The target is the dynein axonemal assembly factor 1 homolog from Ixodidae.

Target sequence: MPITLQSNRIVKLEGLEKNRELCHLYISHNGIEQIENLENNIKLETLDLAANRIKHLKNIDHLVNIEEFWFNDNQIESFEEIEVLKHFPKLATVYLANNPIEKNPMYRRKIMMVSPTVTQIDATMCRK

Starting minibinder sequence: MEDLKIKYVLPEGVTLDSILAFFFIIVIAFRDDDGNEAEARLRIDGISGEPLEDQLEEAKKELYKFLEKNGIKPEQVLSVVIIAKLINQ

Folding the sequences together gives this model.
């Protein structure tokens, strides 16, 4: 079951508490600053938070079914933030382009080290 | 470049001349150079104020850029689905 809230001046992620069967959430191009209120959405396979204002990847380590994480155009600076990806054993596709962290020359290597299942980082396939 | 067979998934009630705002998810299944099946996914914003048909054509151009960038030849492509989604649903 998908929910699409892209480009809706949302500044606070909320109101999804009863959507326990939610598999695909698209909530890009908003003004969200914090990931929160996803405690019950454990079936999420796609989480699209691209083009928000998020600085910390908290409150998602329980989302063990994530296969696609679209987080480009946010404000993640530190490799400590991407350690959360180790909690996603099914992760295949991750977008983190246009975050400060992308400027680090170890950017792609660190993501691949944290997530051995990832096959696509941004628009570039991973080499074996 | 060869023409790929692309399956389009459009929202209910939308026609090719619709001028609504869309974004697109492109799912590409392909066989890599080692013979293994692989999948890639792209997310592309449409061009606001243009007919859906023109927005789909732009998404298709981005698909071919992706294939070229990643060295994926048309004969390696197993399937392509372009899913159009309305913005603000």
């Amino acid at each position: 079951m998908p929910i699409t809230l892209q480009s809706n001046r949302i500044v606070k992620l909320e109101g999804l508490e009863k959507n326990r069967e939610l598999c695909h959430l698209y909530i890009s191009h908003n003004g969200i600053e914090q990931i929160e209120n996803l405690e019950n959405n454990i079936k999420l396979e796609t989480l699209d938070l691209a083009a928000n204002r998020i600085k910390h990847l908290k409150n998602i380590d329980h989302l063990v079914n994530i296969e696609e994480f679209w987080f480009n155009d946010n404000q993640i600076e530190s490799f400590e933030e991407i350690e959360v990806l180790k909690h996603f054993p099914k992760l295949a596709t991750v977008y983190l382009a246009n975050n400060p962290i992308e400027k680090n020359p170890m950017y792609r290597r660190k993501i691949m080290m944290v997530s051995p299942t990832v096959t696509q980082i941004d628009a570039t396939m991973c080499r074996k | 470049m060869e023409d790929l067979k692309i399956k389009y998934v459009l929202p209910e009630g939308v026609t090719l001349d619709s001028i609504l705002a869309f974004f697109f998810i492109i799912v590409i299944a392909f066989r890599d150079d080692d013979g293994n099946e692989a999948e890639a996914r792209l997310r592309i914003d449409g061009i606001s104020g243009e007919p859906l048909e023109d927005q789909l054509e732009e998404a298709k151009k981005e698909l071919y850029k992706f294939l070229e960038k990643n060295g994926i030849k048309p004969e390696q492509v197993l399937s392509v689905v372009i899913i159009a989604k309305l913005i603000n649903q």

All structures and binding outcomes here were computed, not measured.

## Trial 1: I25V

I25V was predicted to diminish binding. The isoleucine, on the binder's second strand, had rested against target Y26. Valine, one carbon shorter, made no lasting contact, suggesting that this position needed the extra reach.

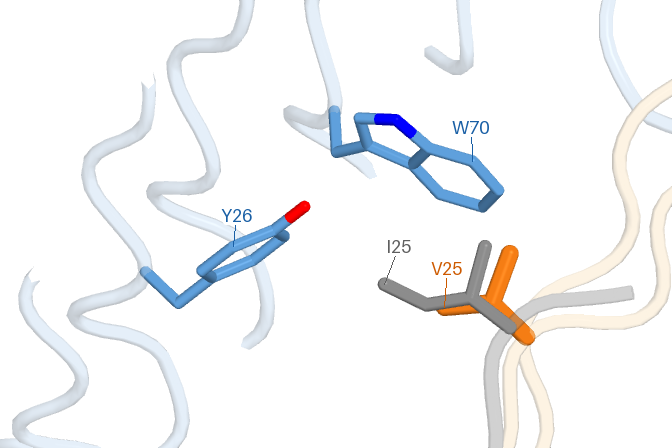
Close-up of I25V near target Y26 and W70, with the old side chain gray, the new one orange and target residues blue. The close-ups each come from a single predicted structure, whose polar contacts are dashed; the text counts only contacts that most of the models share.

## Trial 2: L42W

L42W, on the third strand, was also predicted to diminish binding. Leucine had only grazed target Y95 and Q120. Tryptophan leaned on Y95, but neighboring binder R41 lost its backbone hydrogen bond to that residue, so the bulk may have disturbed the strand's fit.

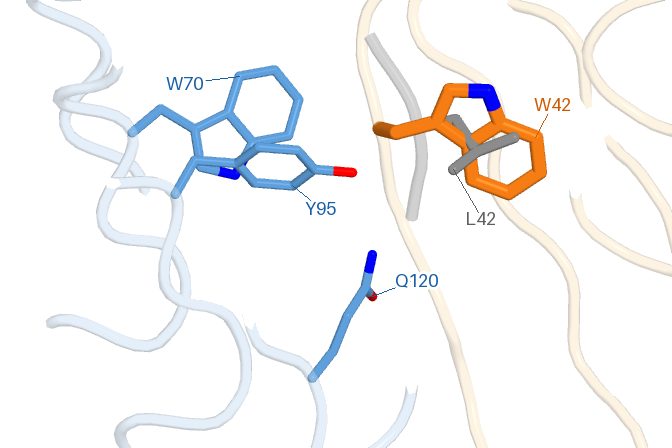
Close-up of L42W with target W70, Y95 and Q120.

## Trial 3: D34Q

D34Q left predicted binding essentially unchanged. The loop aspartate had brushed the target's terminal K128, and glutamine hydrogen-bonded to its backbone. A bond to a probably mobile chain end seemed worth little.

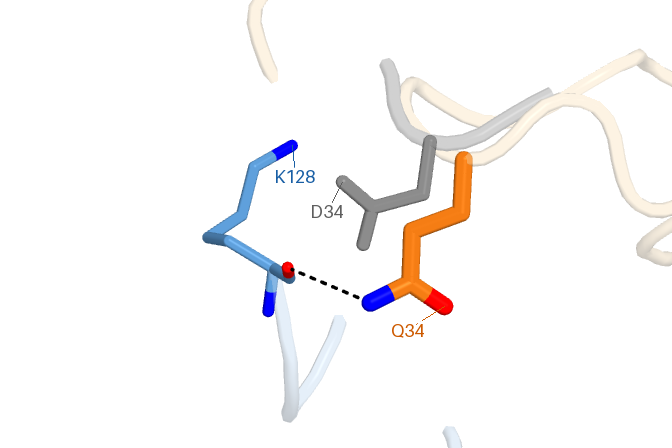
Close-up of D34Q with target K128.

## Trial 4: L86F

L86F made no real difference to predicted binding. Both side chains at this fourth-strand position only skimmed target T4, so the ring added no useful contact.

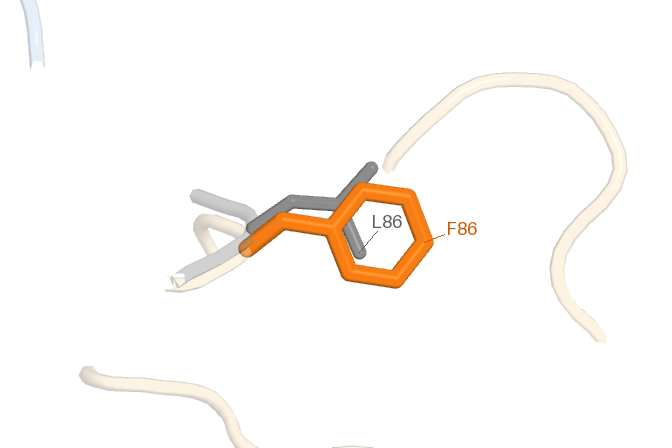
Close-up of L86F, with no target residue near enough to draw.

## Trial 5: K85F

K85F was predicted to boost binding and became the template. Lysine, on the fourth strand, had lain against target Y26. Phenylalanine kept that contact and extended it to P2 and T4, probably because a flat, nonpolar ring covered this patch better than a flexible, charged chain.

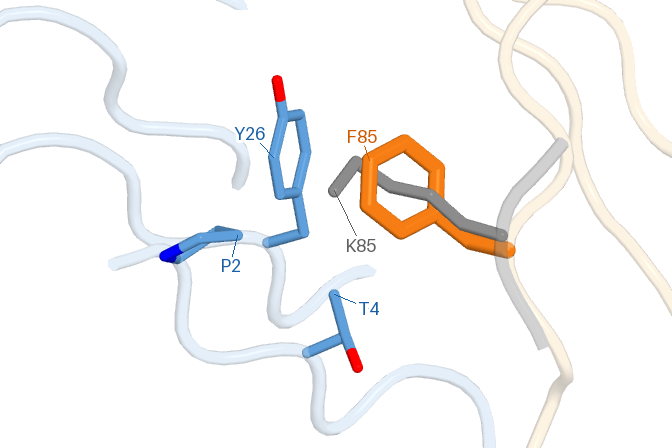
Close-up of K85F with target P2, T4 and Y26.

## Trial 6: F23I+F85M

Together, F23I+F85M were predicted to diminish binding. Binder F23, on the second strand, had covered target T4, Q6 and Y26, whereas isoleucine merely brushed S28. Methionine at 85 kept Y26 but released P2 and T4, and binder R43 and D45 lost their hydrogen bonds to target Q6. Removing both rings apparently left too little coverage, though their separate costs were unclear.

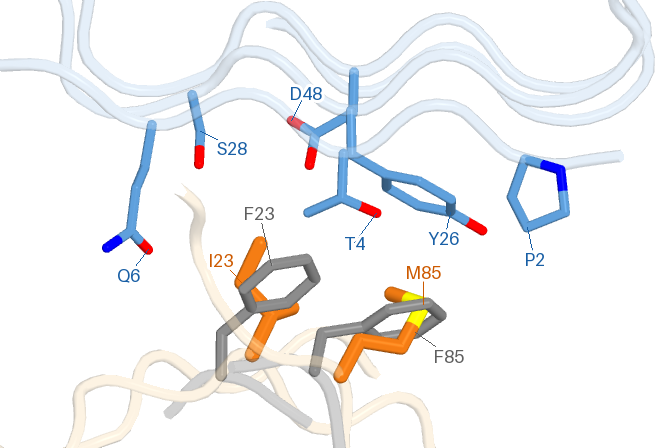
Close-up of F23I+F85M with target P2, T4, Q6, Y26, S28 and D48.

## Trial 7: F23W+I25E

F23W+I25E was predicted to diminish binding sharply. Tryptophan stayed against target Q6 and Y26 and hydrogen-bonded to Q6, but gave up T4. Glutamate at 25 traded the Y26 contact for a negative charge near target E68. Binder D45 also lost its bond to Q6, and F85 left T4. Charge repulsion was a plausible cause, but neither replacement was tested alone.

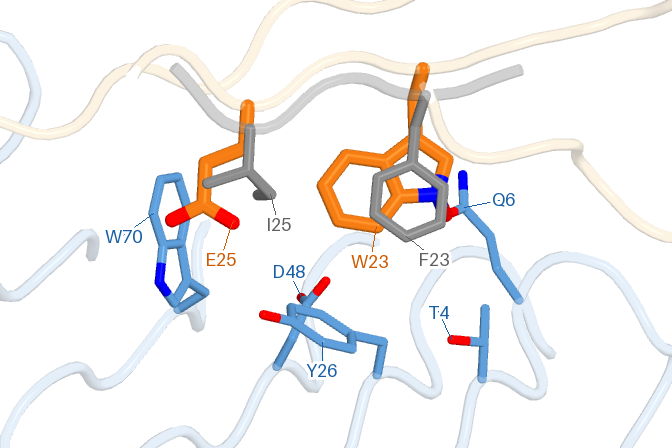
Close-up of F23W+I25E with target T4, Q6, Y26, D48 and W70.

## Trial 8: K73S

With K73S, predicted binding stayed about level. Neither residue at this binder loop position made a persistent contact with the target.

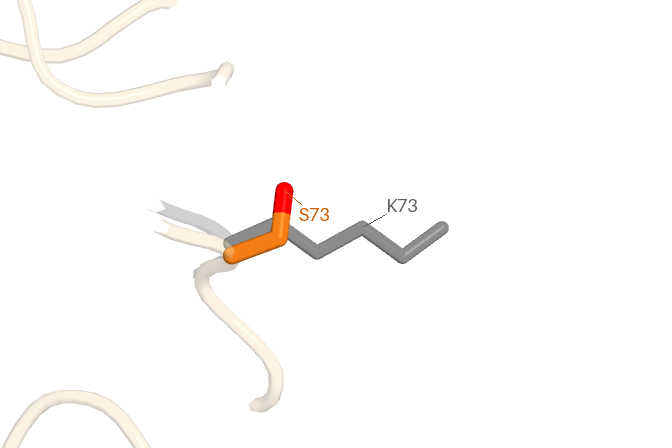
Close-up of K73S, with no target residue in drawing range.

## Trial 9: N70A

N70A was predicted to diminish binding substantially. This asparagine, on the binder's helix, had hydrogen-bonded to the backbone of target A123 and M125 while nestling against M125. Alanine did neither. Binder F30 also lost M125, F23 lost target Y26, and R43 lost its bond to Q6. New backbone bonds from binder R43 to Y95 and L86 to Q6 did not compensate, suggesting that the amide anchored the helix to the target's C-terminal loop.

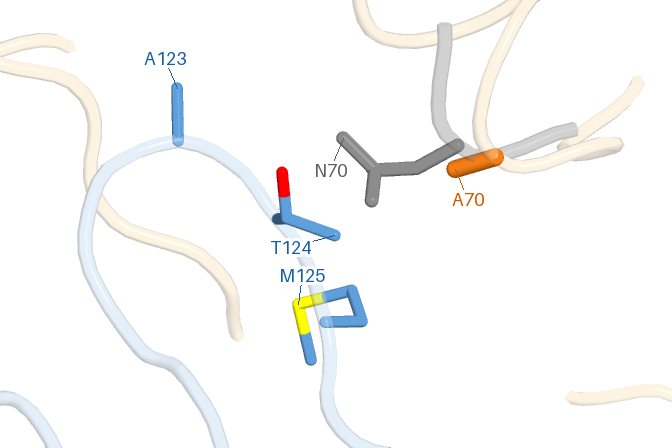
Close-up of N70A with target A123, T124 and M125.

## Trial 10: F23Y

F23Y was predicted to boost binding, and the template now carried it alongside K85F. Phenylalanine had sat on target T4, Q6 and Y26. Tyrosine instead lay against S28 and H29 and hydrogen-bonded to S28 and D48, polar partners well suited to its hydroxyl.

The whole binder shifted too. Its I25 reached target W70, F85 reached Q6, and the L86 backbone bonded to Q6, while R43 and D45 lost their bonds to Q6 and D45 its bond to H29. The gain may therefore have reflected the new seating as well as the hydroxyl.

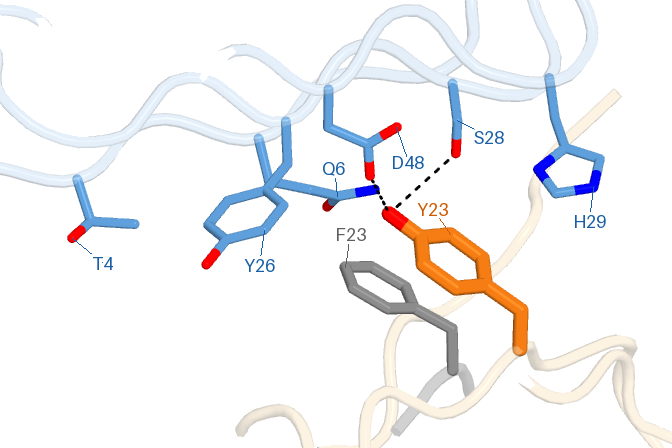
Close-up of F23Y with target T4, Q6, Y26, S28, H29 and D48.

## Trial 11: I25V+D45R

The pair I25V+D45R was predicted to diminish binding greatly. Valine kept target W70 but lost Y26, echoing the first trial. Loop residue D45 had only grazed target H29, and arginine did no more than graze H29 and D73, forming no salt bridge. Binder Y23, F30 and L86 lost contacts with target S28, M125 and N8, respectively, although R43 gained a backbone bond to Y95 and N88 bonded to S7. The arginine's share of the decline could not be separated out.

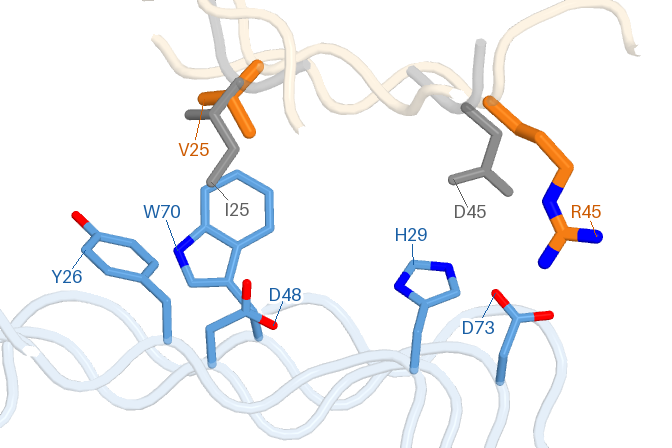
Close-up of I25V+D45R with target Y26, H29, D48, W70 and D73.

## Trial 12: R41G

R41G was predicted to diminish binding. The third-strand arginine had lain across target E68 and W70, forming a salt bridge with E68. Glycine kept only the backbone bonds to Y95 and Q120. Binder E39 now sat near the like-charged E68, and Y23 lost its bond to target S28. The arginine probably supplied both coverage and a countercharge.

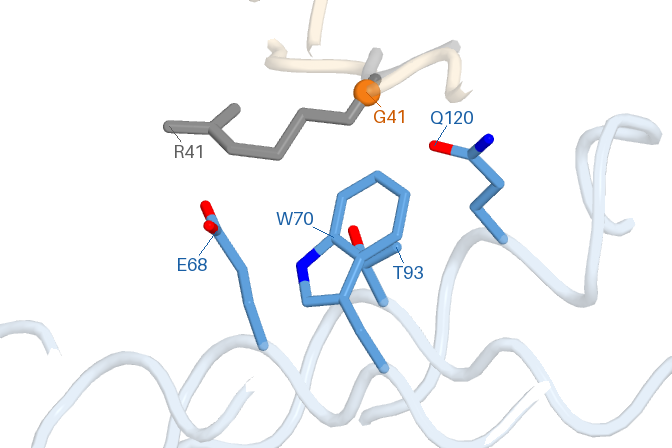
Close-up of R41G with target E68, W70, T93 and Q120.

## Trial 13: L42F+N88L

L42F+N88L was predicted to diminish binding markedly. Position 42 stayed marginal, brushing target W70 and Y95 instead of Y95 and A123. Near the binder's C-terminus, N88 had skimmed target N8 and R9, while leucine settled against Q6 and S7. These contacts did not explain so large a decline.

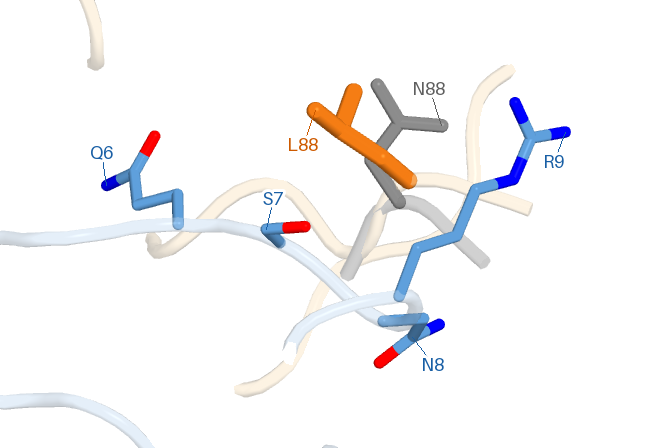
Close-up of N88L with target Q6, S7, N8 and R9.

## Trial 14: E39W

Predicted binding hardly moved with E39W. Like the glutamate, tryptophan at this third-strand position made only glancing contact with target M125, so its large surface went unused.

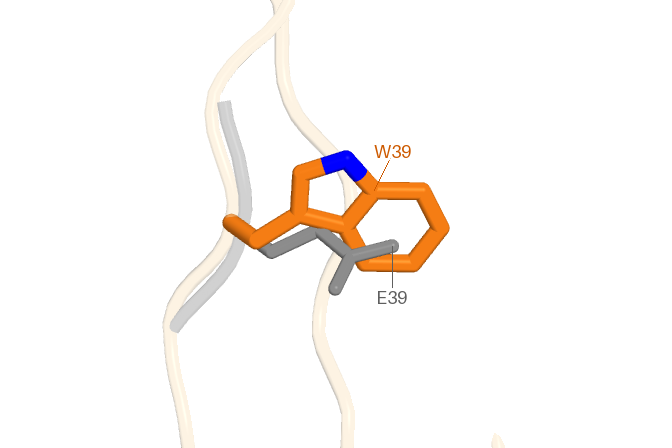
Close-up of E39W, with no target residue close enough to show.

## Trial 15: R41Y+N70I

In combination, R41Y+N70I were predicted to diminish binding. Tyrosine kept the backbone bonds and covered target E68, W70 and T93, but exchanged the E68 salt bridge for a hydrogen bond. Isoleucine still touched target M125 but could not reproduce the asparagine's bonds to the target backbone. Binder K69 gained a bond to A123 and N88 met N8, while Y23 lost its S28 bond and F30 left M125. Nonpolar contact seemed a poor substitute for the lost polar interactions, though either replacement could have been responsible.

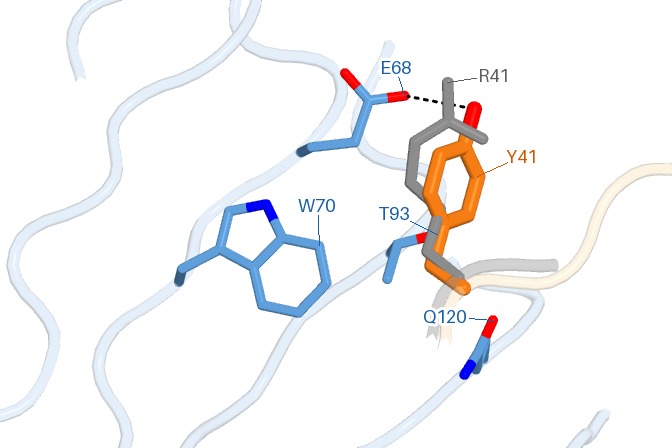
Close-up of R41Y with target E68, W70, T93 and Q120.

## Trial 16: K7E+P51T

K7E+P51T was predicted to boost binding, and both replacements joined the template. Neither position, on the first strand and in a loop, held a contact with the target before or after. Elsewhere, binder R43 gained a backbone bond to target Y95, D45 bonded to H29 and N72, and Y23 lost its bond to S28. The benefit was presumably indirect and could not be assigned to either replacement.

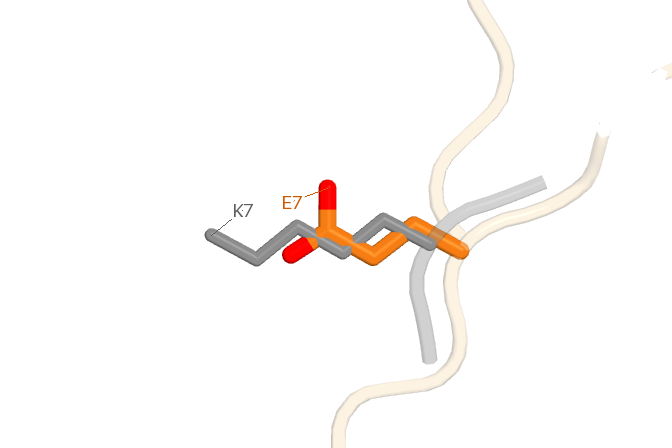
Close-up of K7E, with no target residue near enough to appear.

## Trial 17: D45N

D45N was predicted to diminish binding. The aspartate had hydrogen-bonded to target H29 and N72 despite lying near the acidic D73. Asparagine removed that like-charge pairing but only brushed all three residues, suggesting that the carboxylate's bonds outweighed the repulsion.

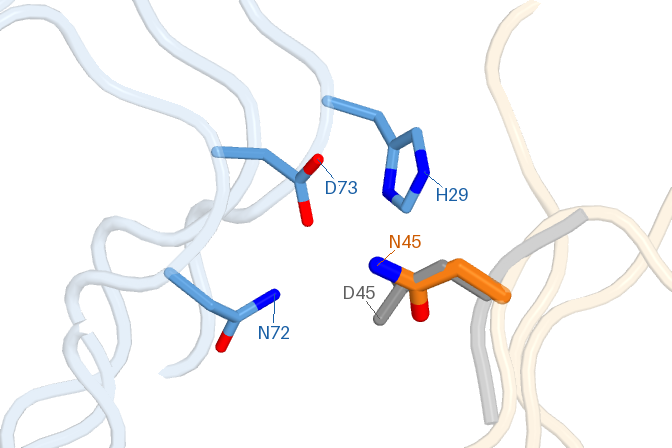
Close-up of D45N with target H29, N72 and D73.

## The final design and the target's preferences

The best design carried K7E+F23Y+P51T+K85F. It was predicted to bind far better than the starting design, and its interface was modelled with confidence.

Final sequence: MEDLKIEYVLPEGVTLDSILAFYFIIVIAFRDDDGNEAEARLRIDGISGETLEDQLEEAKKELYKFLEKNGIKPEQVLSVVIIAFLINQ

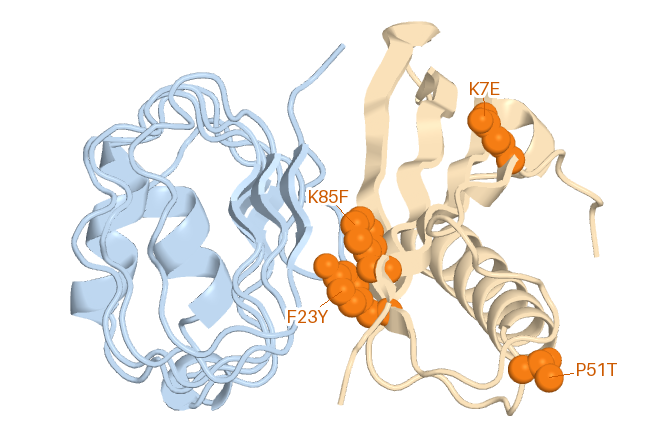
The final complex, with the target pale blue, the binder pale orange and side chains that differ from the start as orange spheres.

The predictions favored nonpolar cover over the target's exposed aromatics, with binder F85 against target Q6 and Y26 and binder I25 spanning Y26 and W70. At 23 they favored tyrosine, whose ring met target S28 and H29 while its hydroxyl bonded to D48. Arginines answered the target's acids, binder R41 pairing with E68 and R43 with D48, although R43 itself was never varied. The backbone of that strand also bonded to target Y95 and Q120. Binder D45 suited target H29 and N72, and the amide of binder N70 suited the backbone of target A123 and M125.

The predictions argued against shortening binder I25, stripping the side chain from R41 or N70, or neutralizing D45. Less certainly, they disfavored aromatic bulk at 42 and an acid at 25, near target E68. The replacements at peripheral binder positions 34, 39, 73 and 86 offered no predicted gain.